# Designing a Minibinder Against a DUF1850 Protein

The target is a DUF1850 domain-containing protein from Halalkalibacter oceani, or possibly one domain of it. Its binding site consists of β-strands and neighbouring loops, where a 94-residue minibinder presents a helix and strands of its own. All structures and outcomes here come from computational prediction, and none has been measured.

Target sequence: MKGRLFIVLLCLTACADSGEMTLVVQHQENYEIYKEVQHLKAGDTFSLMWVHSVEHTPWRETYQLTDDGELELIETAFQSFGAGVPHQKGEMTVEHGEVIVRNLDERIDALRWIHSHHVGFELMVDGEPVFQAEDLPHFEKIEIRALPN

Starting binder: QASEEEWDEVEDDLDDAIENADTVEEALGMLDESPYFKVIYMNPGNRPPTVTISLPPEFGGLELDLVGDEVESLEDFLEGLAEFKARVREFRNQ

Each mutant carries replacements in the binder and is compared with the incumbent, the best design so far.

## 1. Y41L + R47Y

Binder Y41, in strand 1, rests against target I114 and pairs with its backbone. Binder R47, in a loop, forms salt bridges with target E61 and E106 and a hydrogen bond with Y63.

According to the prediction, this mutant binds far worse than the incumbent. It cannot be placed reliably, so its contacts are unknown. Removing a positive charge beside target glutamates is a plausible cause, though Y41L may contribute.

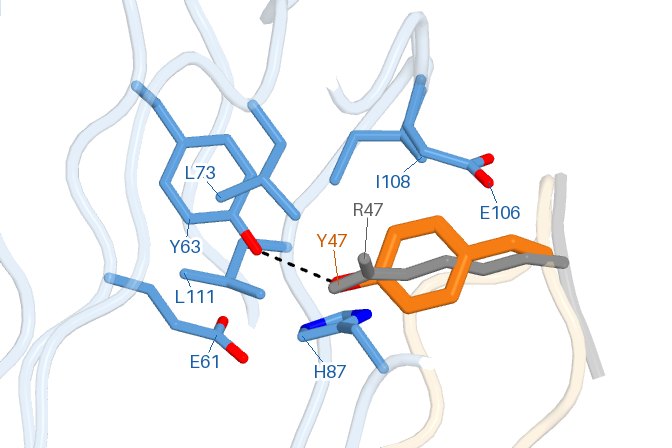
R47Y near target E61, Y63 and E106, with the old side chain gray, the new one orange and target residues blue. The close-ups each come from a single predicted structure, whose polar contacts are dashed; some don't hold up in repeat predictions, and the text doesn't count them.

## 2. E25P

Binder E25, in helix 2, forms a salt bridge with target K141. If we introduce E25P, we see looser predicted binding. The bridge disappears, and proline only grazes target F139. Proline also lacks the amide hydrogen used in helical bonding, so the cost may lie in the helix itself.

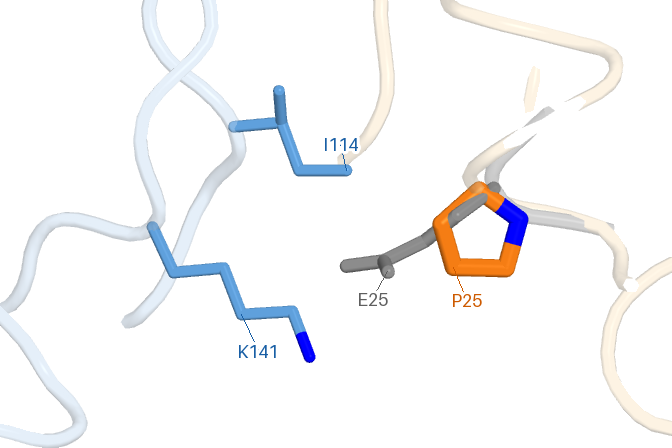
E25P with target I114 and K141.

## 3. V67I

Binder V67, in strand 3, has no lasting contact with the target. V67I yields a binder predicted to be about equivalent to the incumbent, and is not kept. Isoleucine also stays clear of the target, which probably explains why its extra carbon matters little.

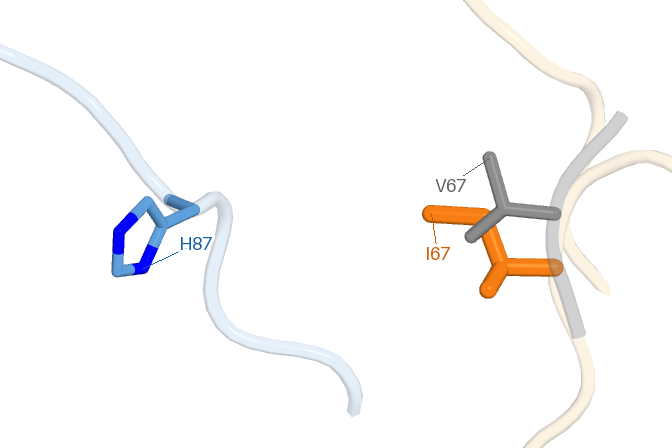
V67I with target H87.

## 4. I40W + V67H

Binder I40, in strand 1, touches target V119, while V67 lies off the interface. The prediction has this mutant binding worse than the incumbent. Tryptophan reaches target W50, W113, V119 and F121, histidine makes no stable contact, and binder D65 loses target A83. More hydrophobic contact does not guarantee improvement: the bulky ring may crowd the interface, or histidine may disturb strand 3.

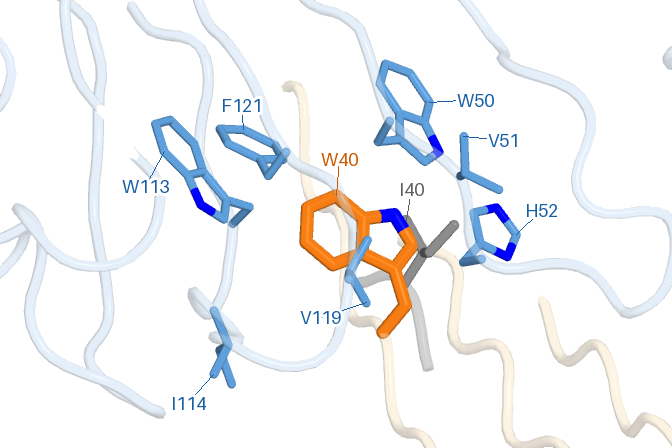
I40W among target W50, W113, V119 and F121.

## 5. D32E + N46S

Binder D32, in helix 2, hydrogen-bonds to target S116, H138 and, through backbone, H118, and touches F139. Binder loop residue N46 bonds to the backbone of target R107 and contacts I108.

With both replacements, we see weaker predicted binding. The longer glutamate keeps H138 and F139 but loses the bonds to S116 and H118. The shorter serine merely brushes target E106, R107 and I108. Lost hydrogen bonds at either site could be responsible.

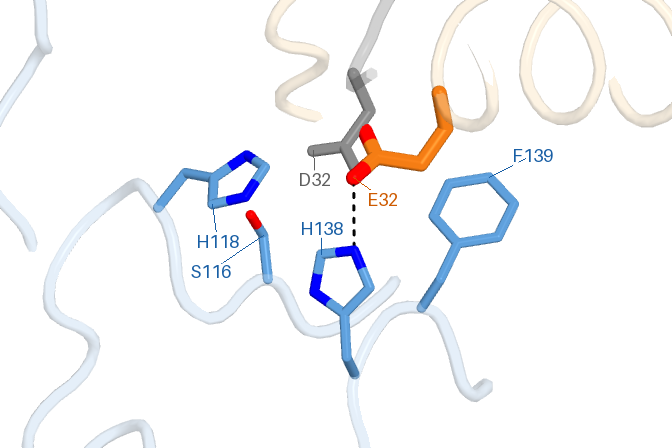
D32E with target S116, H118, H138 and F139.

## 6. E25L + M42L

Binder E25 pairs with target K141, and binder M42, in strand 1, lies against target W113 and F121. This pair yields a looser binder in the model. L25 trades the salt bridge for contact with target I114 and F139, while L42 touches W50 and W113 but misses F121. Branched leucine may fit these aromatic rings less well than flexible methionine, although the two replacements are not separated.

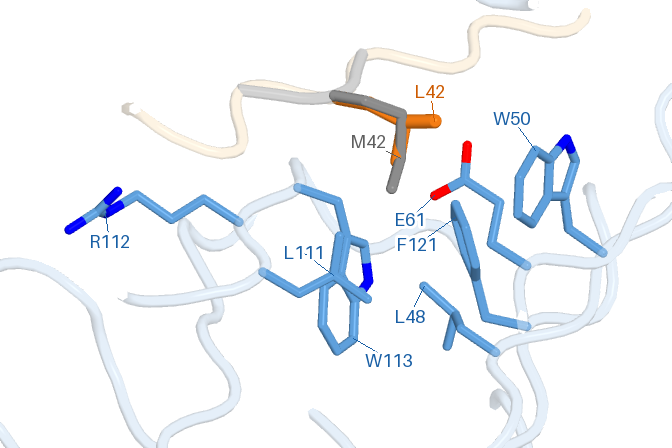
M42L with target W50, W113 and F121.

## 7. N46P

Binder N46 hydrogen-bonds to the backbone of target R107 and leans on I108. According to the prediction, N46P binds worse than the incumbent. Proline retains I108 but, like serine earlier, loses the bond. That loss, or a stiffened loop, is the likely cost.

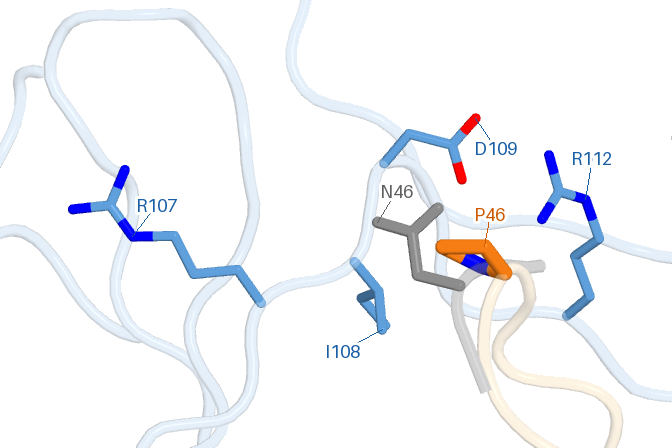
N46P with target R107, I108, D109 and R112.

## 8. K38L + L55A

Binder K38, in strand 1, touches target S53, and binder loop residue L55 has no persistent target contact. If we introduce both replacements, we see tighter predicted binding, and this mutant becomes the incumbent.

L38 nestles against target V51, S53, H118 and V119, while A55 skims V54. Leucine probably suits this partly nonpolar patch better than a charged lysine, though L55A may share the credit.

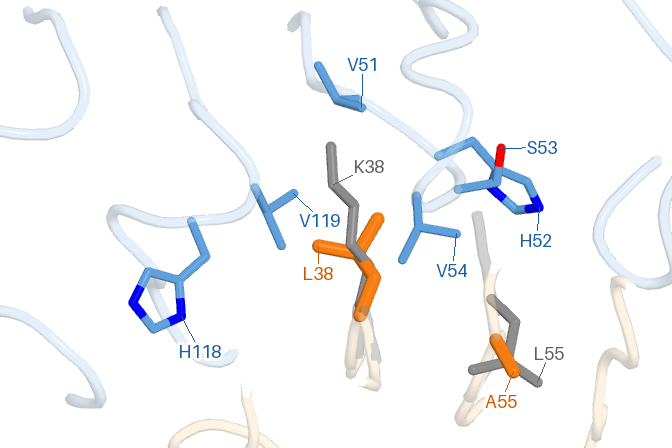
K38L + L55A with target V51, S53, V54, H118 and V119.

## 9. P57D

Binder P57 sits in a loop without a steady partner on the target. P57D yields predicted binding much like the incumbent's, and is set aside. Aspartate meets target E55, bringing like charges together. The added contact may offset the repulsion, or water may screen the charges.

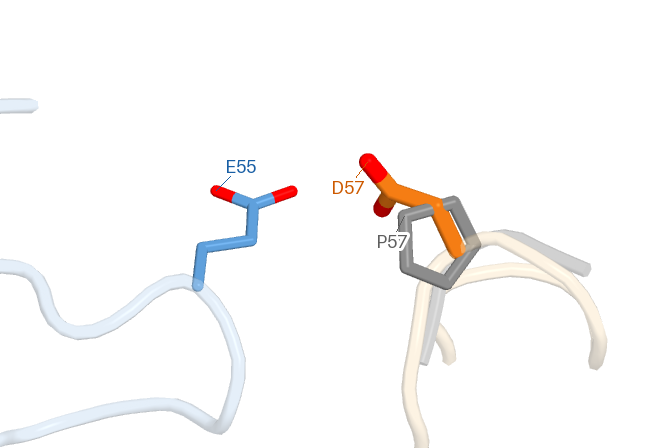
P57D with target E55.

## 10. D32N + F37H

Binder D32 bonds to target S116, H118 and H138 and touches F139. Binder loop residue F37 makes no regular target contact. The prediction is that this mutant binds far worse than the incumbent.

N32 retains only H138 and F139, H37 meets target H118, and the binder shifts. Its L38 loses target H118 and V119, V39 replaces I40 against V119, and I40 now pairs with the backbone of target I114. Strand 1 appears to slip out of register, which either replacement could trigger.

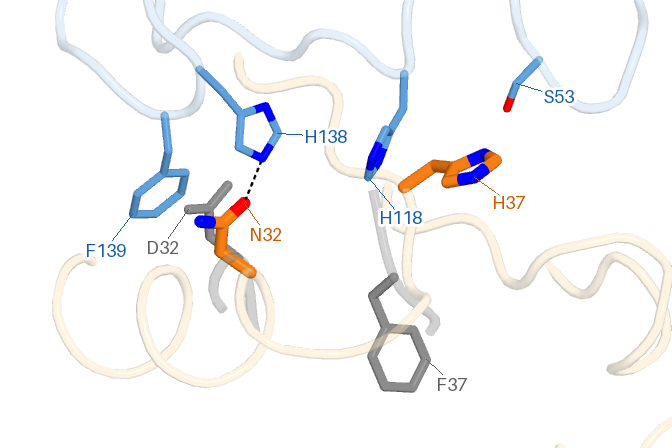
D32N + F37H with target S53, H118, H138 and F139, the old binder superimposed on the new pose.

## 11. Y41V

In the incumbent, binder Y41 contacts target W113 and I114 and pairs with the I114 backbone. With Y41V we see tighter predicted binding, and the replacement is carried forward.

Valine keeps both interactions with I114 but leaves W113. Binder P44 moves from target I108 to R112, N46 bonds to the backbone of target A110, and D32 loses its bonds to target S116 and H118. Valine suits β-strands, but the contacts do not clearly explain the gain.

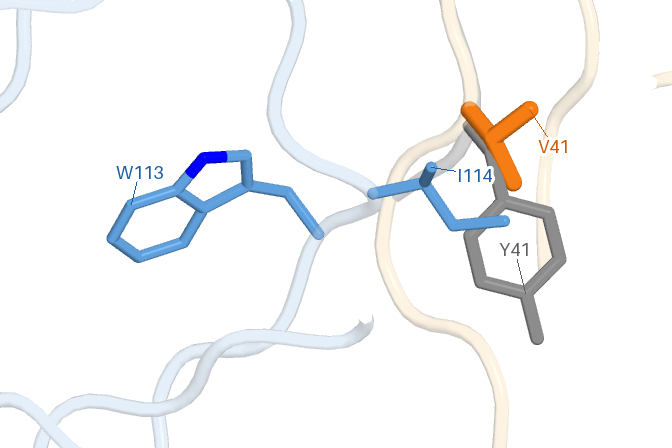
Y41V with target W113 and I114.

## 12. N43Q + P44R

In strand 1, binder N43 pairs with the backbone of target R112, and P44 touches target R112 and W113. Together, these replacements yield a tighter predicted binder, the new incumbent.

Q43 preserves the pairing. R44 forms a salt bridge with target E61 and lies along I108, and binder G45 gains a backbone bond with target A110. Binder N46 gives up its bond to A110, R47 its bond to target Y63, and I40 its contact with target W50. Charge complementarity and longer strand pairing probably outweigh these losses, though neither replacement is tested alone.

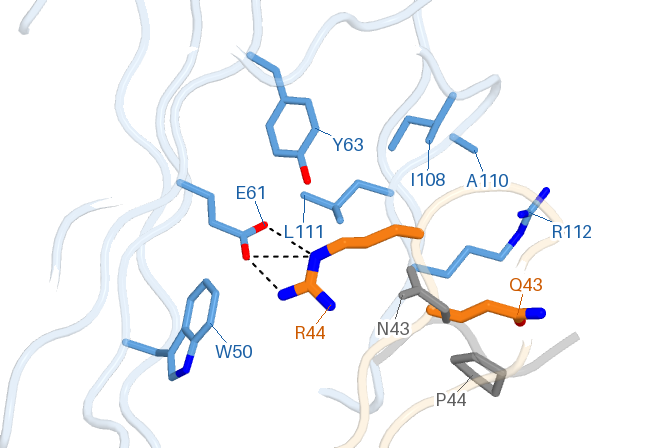
N43Q + P44R with target E61, I108, A110 and R112, the old binder superimposed on the new pose.

## 13. V41F

Binder V41 touches target I114 and pairs with its backbone. According to the prediction, V41F binds about as well as the incumbent, so valine stays. Phenylalanine keeps the pairing and adds target W113, while binder M42 loses target F121. Since a ring is tolerated here, small size alone is unlikely to explain valine's advantage over tyrosine.

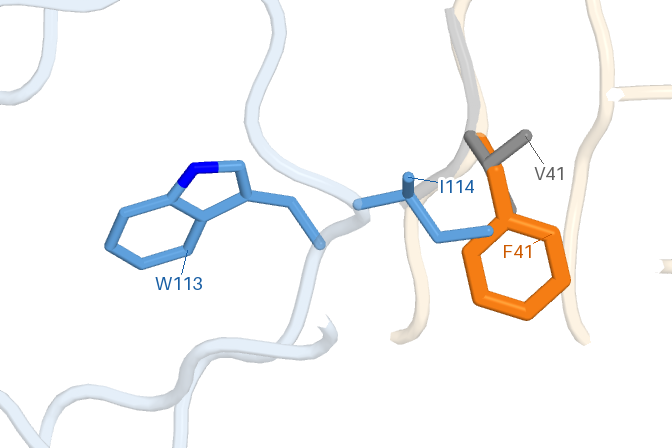
V41F with target W113 and I114.

## 14. D65G

Binder D65, in strand 3, rests on target A83. If we introduce D65G, predicted binding holds roughly steady, and the incumbent remains. Glycine hardly reaches A83, suggesting that this contact contributes little.

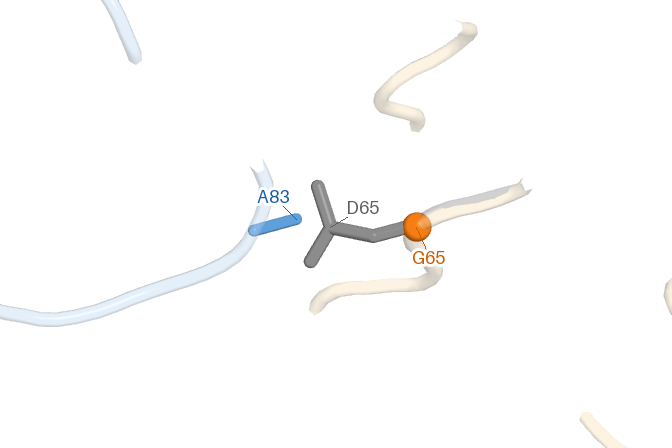
D65G with target A83.

## 15. L28Q + Q43S

Binder L28, in helix 2, lightly touches target F139, and binder Q43 pairs with the backbone of target R112. These replacements yield a looser predicted binder. Q28 lies against F139 and S43 retains the pairing, but binder M42 loses target W113 and F121. That indirect loss of aromatic contact may be the cause, though it cannot be traced to one replacement.

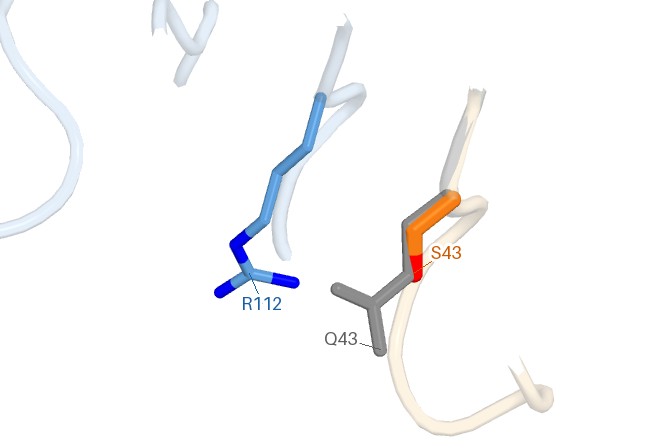
Q43S with target R112.

## 16. D32Y + I40P

Binder D32 now bonds to target H138 and touches F139, while binder I40 contacts target H52 and V119. The prediction barely distinguishes this mutant from the incumbent, which stays.

Y32 spreads over target I114, S116, H138 and F139, with hydrogen bonds involving backbone to I114, H118 and H138. P40 keeps only V119. A gain from tyrosine may balance a cost from proline in a strand, or both may be neutral.

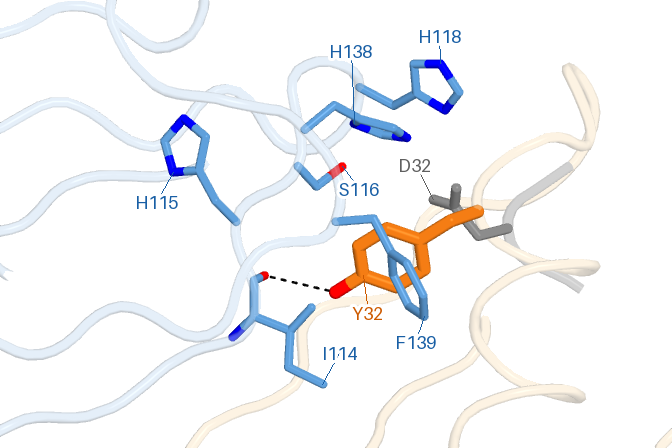
D32Y with target I114, S116, H118, H138 and F139.

## 17. E25L + V41K

Binder E25 forms its salt bridge with target K141, and binder V41 contacts and pairs with target I114. With both replaced, we see essentially unchanged predicted binding, and neither replacement is kept.

L25 lies against target F139 and K141, while K41 preserves both interactions with I114. The salt bridge seems dispensable in this setting, which points tentatively to proline as the problem in mutant 2 and to M42L in mutant 6.

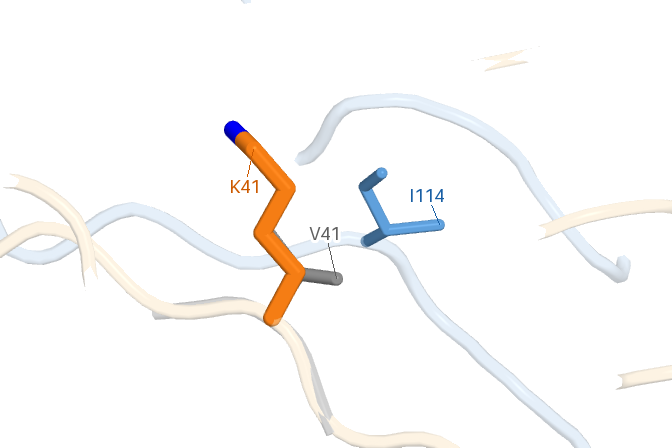
V41K with target I114.

## The final design

The best design is mutant 12, which carries K38L + Y41V + N43Q + P44R + L55A. It has a confidently modelled interface and is predicted to bind far better than the starting binder.

Final binder: QASEEEWDEVEDDLDDAIENADTVEEALGMLDESPYFLVIVMQRGNRPPTVTISAPPEFGGLELDLVGDEVESLEDFLEGLAEFKARVREFRNQ

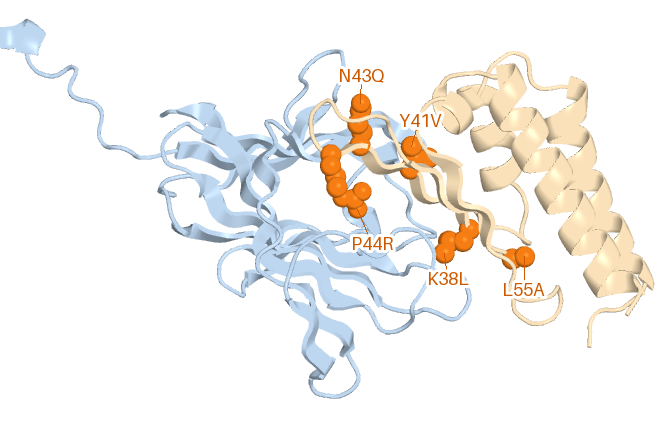
The final complex, with the target pale blue, the binder pale orange and side chains that differ from the start shown as orange spheres.

## What the target wants

The predictions favor a binder whose residues 41, 43 and 45 pair with the backbone of target I114, R112 and A110. Position 41 accepts valine, phenylalanine and, alongside E25L, lysine, while glutamine at 43 belongs to the best design.

Around this strand, they favor leucine at binder position 38 against target H118 and V119, isoleucine at 40 against V119, and methionine at 42 among target W50, W113 and F121. Arginines at binder positions 44 and 47 complement target E61 and E106. Binder position 32 needs to reach target H138 and F139, as aspartate does and tyrosine also can. Binder positions 57, 65 and 67 tolerate the single replacements tried.

The predictions disfavor proline at binder positions 25 and 46. Tryptophan at 40, leucine at 42, glutamate or asparagine at 32 and tyrosine at 47 also deserve caution, although each appears only with a second replacement. Above all, they disfavor changes that shift the strand's register.